Nanobody contacts on a polyhydroxyalkanoic acid system protein

This site asks a binder to cover a strand, its adjoining loop and a neighboring helix, where small nonpolar patches lie among acidic side chains and backbone groups that need partners if buried. The target is the polyhydroxyalkanoic acid system protein of a Planctomycetaceae bacterium. All structures and binding outcomes here are computed, not measured.

Target: MPAFNAETPHVLGQSEAVERLKSFVDNIREQFKEQVSEMNGEWDDSSLQFSLTTYGFTITGTLNVEDNRVHVDGQLPFAAVAFRGKIQQAIEQELSRALA

Starting nanobody: QVQLQESGGGLVQPGGSLRLSCAASGSDITIYIAGWYRQAPGKQREPVAISYPGGITAYAEPVKGRFTISRDNAQNKVYLQMNSLKPEDTAVYYCWLMLSPGEPGSWGQGTQVTVSS

Predicted complex (target, then binder):
Amino acid sequence: MPAFNAETPHVLGQSEAVERLKSFVDNIREQFKEQVSEMNGEWDDSSLQFSLTTYGFTITGTLNVEDNRVHVDGQLPFAAVAFRGKIQQAIEQELSRALA
Amino acid sequence: QVQLQESGGGLVQPGGSLRLSCAASGSDITIYIAGWYRQAPGKQREPVAISYPGGITAYAEPVKGRFTISRDNAQNKVYLQMNSLKPEDTAVYYCWLMLSPGEPGSWGQGTQVTVSS
Repeated sequence: MPAFNAETPHVLGQSEAVERLKSFVDNIREQFKEQVSEMNGEWDDSSLQFSLTTYGFTITGTLNVEDNRVHVDGQLPFAAVAFRGKIQQAIEQELSRALA
Repeated sequence: QVQLQESGGGLVQPGGSLRLSCAASGSDITIYIAGWYRQAPGKQREPVAISYPGGITAYAEPVKGRFTISRDNAQNKVYLQMNSLKPEDTAVYYCWLMLSPGEPGSWGQGTQVTVSS
């Protein structure tokens, strides 16, 4: 599966960033229900293992929270590779909003 | 490959002000996310101010109300206005720029800020 990655800096520290992202994830299904048809996520300390489906593509990955940034390492279906840049931008934009 | 150059550091008395500038050079530059970080002797580099897309900014608690990040996208520059400086603001200040979504950010070389009587 093709790889993608995204990163967003923050000034919160790890603990506060995790709290904000847990709240964000809890609400994402309702907030983006027209764009996201399925979403699953499991937290392990400061890491989130996730799977979501948008516009018929399933995206999987790991979101890692650090003291000064959040980074996502994930996988796309080959059919979505042309949209890698837009997917990365969308993830970074939503993370920026959650962490600002 | 982008090159980042900070300027505007120096020695200033407590209560003083400095304005740091970060110039990005290269072709076809876009500034997507910008940050200012600092590293005091014996400490880890820490973020102090971040400029996100859409005019959204965030500041570390010790600098809120005193520091302002801004940018001039037409000139590919990012600024940090530092007011009411304190001795604990003494550090090397680095700019960090993410120029495209999904690409690693780039670091500047750093500029020394010293706040002392």

Numbering is sequential along each chain, with no antibody scheme. Changes are always in the binder, and each mutant is built on the reference, the best design so far.

The first mutant combines Y52F and P101R. In CDR2, Y52 hydrogen bonds to the backbone of target P9 and rests against S96 and A100; in CDR3, P101 lies against target Q89. Scoring places the mutant far below the reference in predicted binding. No reliable binding mode emerges. Phenylalanine lacks the hydroxyl for that backbone bond, a plausible cause, though the arginine may also contribute.

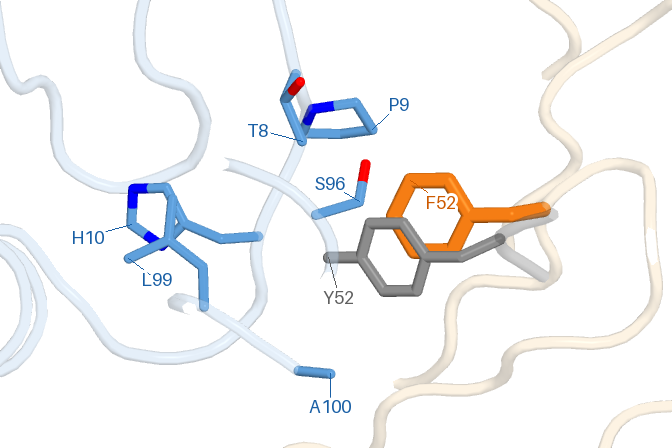
Y52F near target P9, S96 and A100, with the old side chain gray, the new one orange and target residues blue. Throughout, dashed lines are the polar contacts of just the one model drawn; a bond that most other predictions lack is treated as absent in the text.

Next come I50Q and Y52N. I50, also in CDR2, covers target P9, H10 and V11, beside the Y52 backbone bond. The pair is flagged as probably much looser than the reference. Its placement is uncertain; two polar amides likely make poor substitutes for the bulk covering this largely nonpolar patch.

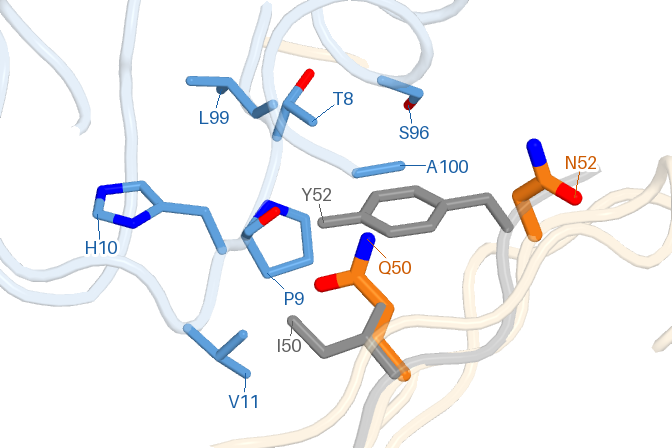
I50Q and Y52N, overlaid on the reference pose, near target P9, H10 and V11.

Y52H, M98H and P101R alter the residues touching target P9, E7 and Q89, respectively. Introducing them lowers predicted affinity. H52 touches P9 and hydrogen bonds to S96, but lacks the backbone bond. H98 hydrogen bonds to E7, while R101 only grazes the target. Binder G102 loses its backbone bond to target E92, and binder K64 approaches the like-charged target R20. The new bonds apparently cannot cover these costs.

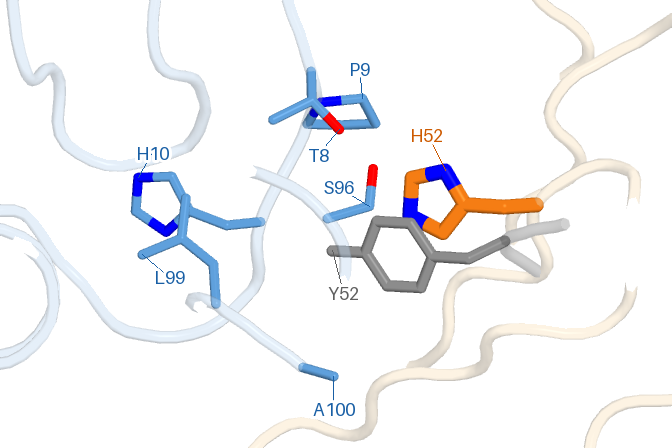
Y52H near target P9, S96 and A100.

Y32R and I33L in CDR1 accompany G102H in CDR3. Y32 skims the target helix, I33 touches target P9, and the G102 backbone bonds to target E92. With these changes, the modelled binder holds the target less firmly. R32 forms a salt bridge with E92 and L33 shifts toward it, but H102 finds no lasting partner. Binder I56 takes over target A100 from A58, and P101 leaves Q89. The salt bridge seems not to repay this rearrangement.

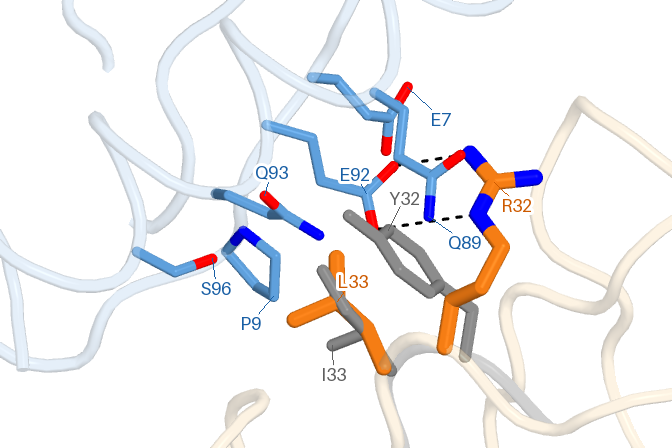
I33L and Y32R near target P9 and E92.

The next mutant carries D28N, I33Y and M98R. D28 in CDR1 has no stable contact, I33 touches target P9, and M98 lies along target E7. Scoring puts it above the reference in predicted binding, and all three changes carry forward. Y33 hydrogen bonds to target T8 and S96 while resting on T8 and P9, and Y52 now leans on P9 too. R98 bonds to the E7 backbone and forms a salt bridge with E92; N28 remains free. Arginine's reach and charge plausibly suit this acidic spot, but no single change can be credited.

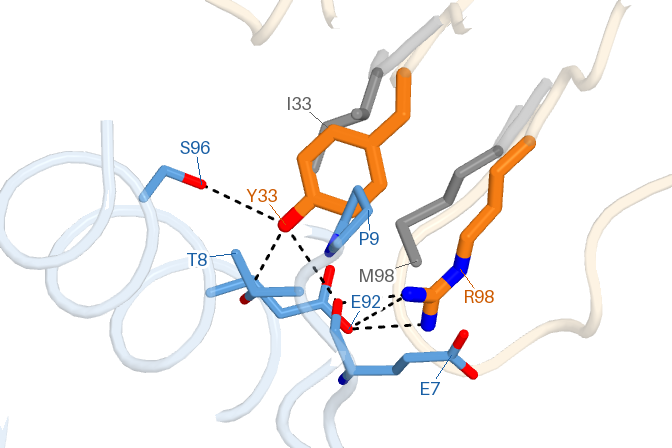
I33Y and M98R near target E7, T8, P9, E92 and S96.

Y32T, Y33K and I56F replace a tyrosine brushing target Q89 and E92, the tyrosine bonded to T8 and S96, and a CDR2 isoleucine grazing R97 and A100. The mutant is flagged as probably looser. K33 pairs with E92 and bonds to S96, T32 is out of contact, and F56 only skims A100. R98 trades its E7 backbone bond for a salt bridge with E7, and Y52 no longer leans on P9. Extra charge pairs may be worth less than that close fit to the strand.

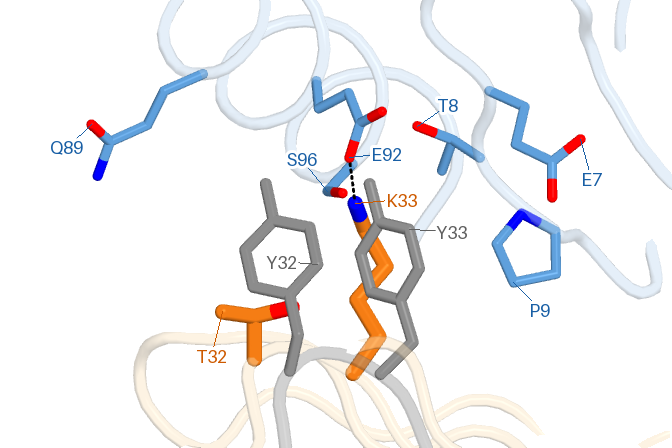
Y33K and Y32T near target E7, T8, P9 and E92.

I50L and Y59L change the cover over target P9, H10 and V11 and a CDR2 tyrosine that just reaches V11. Introducing them leaves predicted affinity about the same, so the reference stays. Both leucines reproduce the old contacts, and binder P101 adds one with target Q88. Similar nonpolar bulk appears sufficient at position 50.

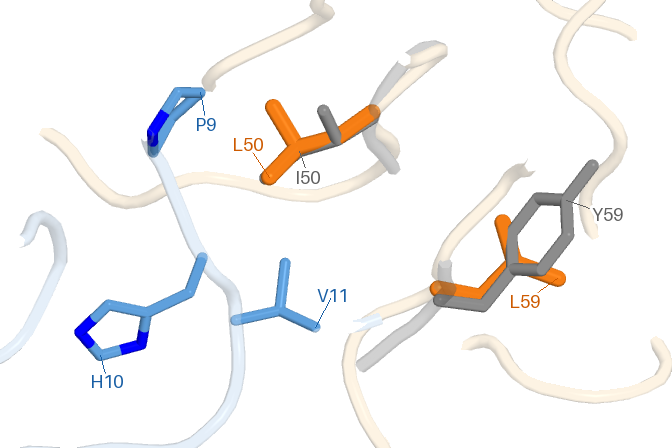
I50L and Y59L near target P9, H10 and V11.

Y52F and R98T alter the side chains bonded to the target backbone at P9 and E7, the latter also paired with E92. With both, the binder is expected to hold far less firmly. The model cannot settle on a complex. Phenylalanine has no hydroxyl, and threonine lacks arginine's length and charge, so both strand attachments are probably lost.

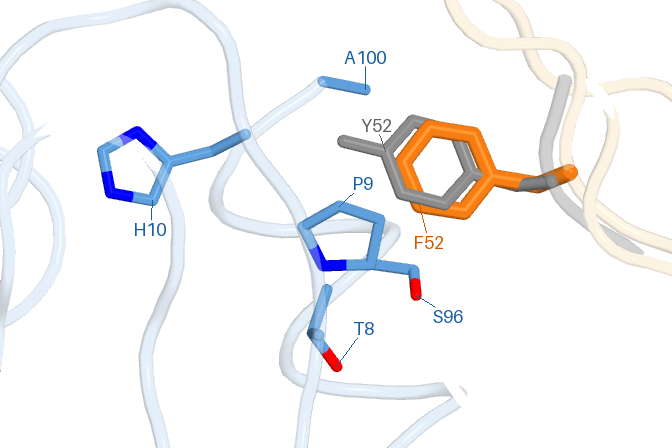
Y52F near target T8, P9, S96 and A100.

T30N and Y33S both fall in CDR1. T30 has no lasting contact, whereas Y33 bonds to target T8 and S96 and rests on P9. Scoring places this mutant above the reference in predicted binding, and it becomes the new reference. Neither N30 nor S33 engages the target steadily, so their contacts do not explain the gain. A small side chain might let its neighbors settle, and the Y33 bonds are evidently dispensable in the model.

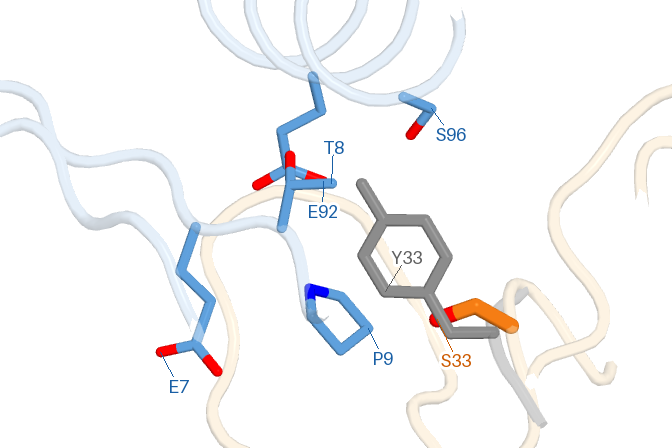
Y33S near target T8, P9 and S96.

Y52F is now paired with I56K. Y52 touches target T8, P9, S96 and A100 and keeps its backbone bond; I56 grazes R97 and A100. The pair is flagged as probably much looser. No dependable pose is found. The missing hydroxyl is again a suspect, and lysine could be repelled by target R97.

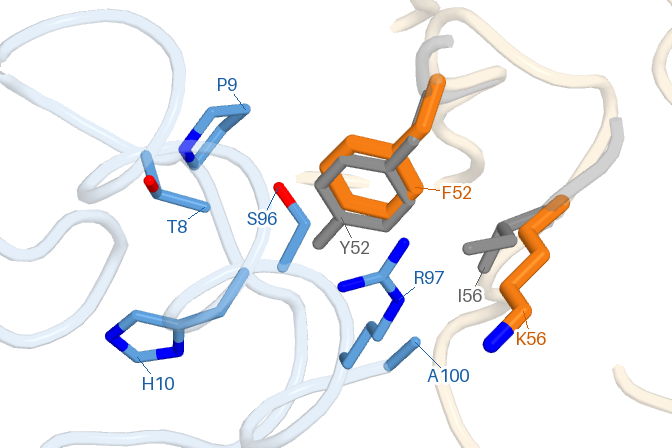
Y52F and I56K, overlaid on the reference pose, near target P9, S96, R97 and A100.

I29F and N30T in CDR1 join S100G in CDR3, all at positions without stable target contacts. Introducing them keeps predicted affinity roughly level, and they are not retained. The new residues also stay clear. Since threonine returns at 30 without evident cost, the earlier gain may owe more to Y33S.

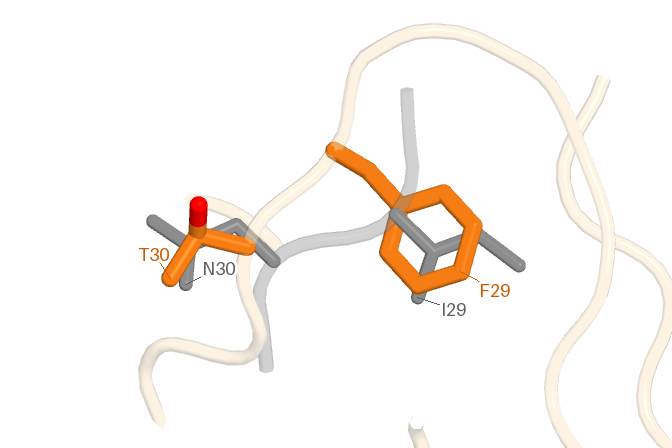
I29F and N30T, with no target residue close enough to draw.

I56R and A58Q enlarge two CDR2 residues, one skimming target R97 and A100, the other seated against A100. With them, the modelled binder holds far less firmly. R56 bonds to target S96 but presses against the positive R97. Q58 touches target V11 and bonds to the backbone of V11 and L99. Charge repulsion, or crowding where alanine fitted, may outweigh the added hydrogen bonds.

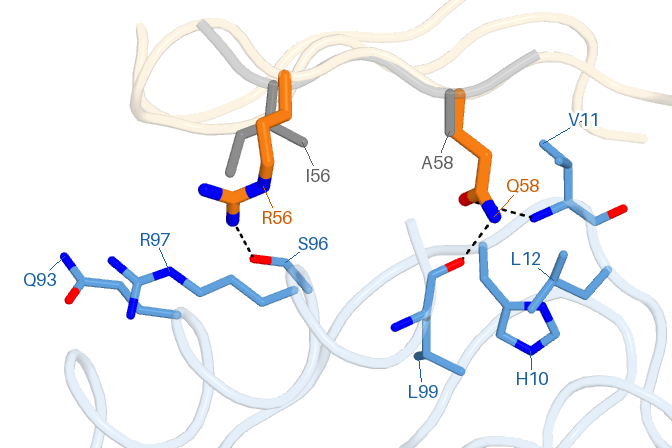
A58Q and I56R near target V11, S96, R97 and L99.

Y32L and P101V follow. In this reference Y32 hydrogen bonds to target E92, and P101 lies against Q89. Scoring places the mutant about level in predicted binding, leaving the reference unchanged. V101 touches both Q88 and Q89, while L32 loses contact, G102 releases E92 and Y52 leaves T8. Either the added packing compensates or those contacts contribute little.

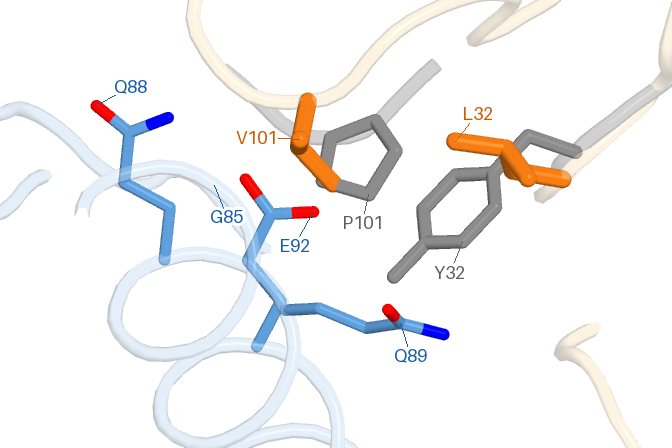
P101V and Y32L near target Q88, Q89 and E92.

Y32N, A58F and Y59L replace residues that bond to target E92, rest on A100 and brush V11, respectively. This combination is flagged as probably much looser. It yields no trustworthy binding mode. Because Y59L and the loss of Y32 were each tolerated in other mutants, crowding by F58 is the likeliest explanation.

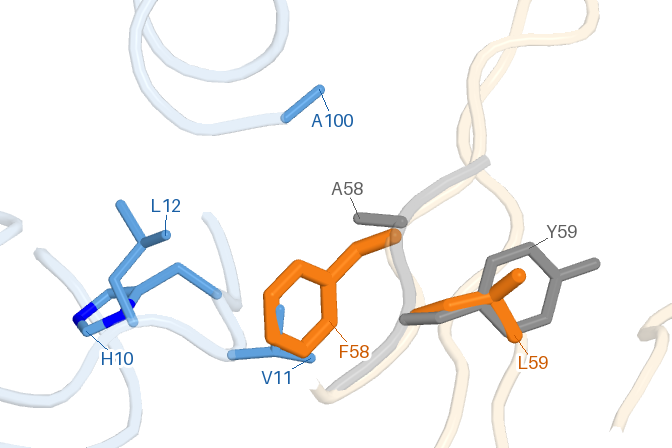
A58F and Y59L, overlaid on the reference pose, near target V11 and A100.

Y52V and P101K change the tyrosine spanning target P9 and S96 and the proline against Q89. Introducing them sharply lowers predicted affinity. The binder cannot be placed with confidence. Valine offers neither ring nor hydroxyl, which probably matters, although lysine's share is unresolved.

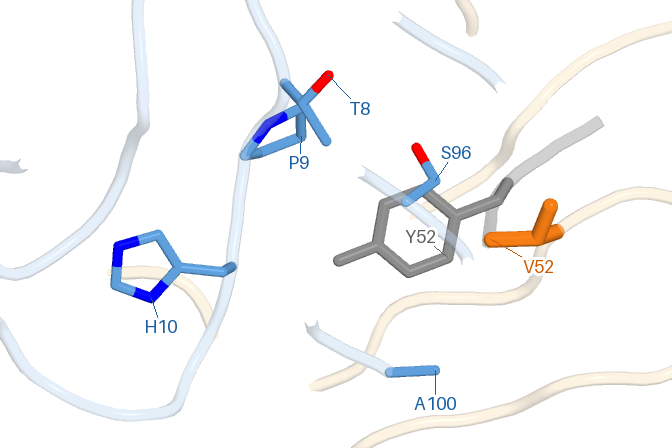
Y52V near target P9, S96 and A100.

I29S, S33M and G54N alter CDR1 and CDR2 residues that lack lasting contacts. With these, the binder is expected to hold about as firmly, and the reference stands. M33 reaches target P9, N54 grazes target Q93, and S29 stays free. Extra contact here seems to add little.

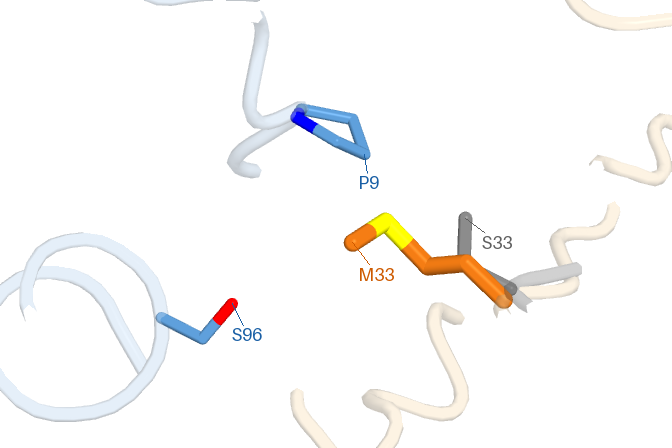
S33M near target P9 and S96.

The best design overall is the reference reached with T30N and Y33S. It differs from the start by D28N, T30N, I33S and M98R, has a confidently modelled interface, and is predicted to bind far better.

Final nanobody: QVQLQESGGGLVQPGGSLRLSCAASGSNINIYSAGWYRQAPGKQREPVAISYPGGITAYAEPVKGRFTISRDNAQNKVYLQMNSLKPEDTAVYYCWLRLSPGEPGSWGQGTQVTVSS

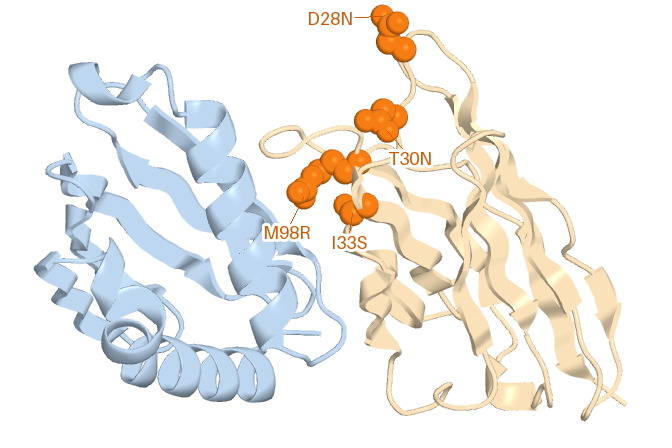
The final complex, with the target pale blue, the binder pale orange and side chains differing from the start as orange spheres.

The predictions favor a binder organized around target P9. Tyrosine at 52 bonds to its backbone and bridges to the helix; every mutant replacing it fares worse, though always with other changes. Position 50 suits isoleucine or leucine over P9, H10 and V11, supported by binder W96 on P9 and framework P47 on V11 and N68. Arginine at 98 appears well matched to the E7 backbone and E92, and small alanine at 58 to target A100.

Serine suffices at 33, and proline or valine fits at 101. Binder Y32 and G102 bond to E92, but those bonds appear negotiable. The predictions argue against bulk at 58, polar replacement of 50, and positive charge at 56, beside target R97, or at 101, although none is tested alone. They favor preserving the fit along the strand over collecting extra salt bridges and hydrogen bonds.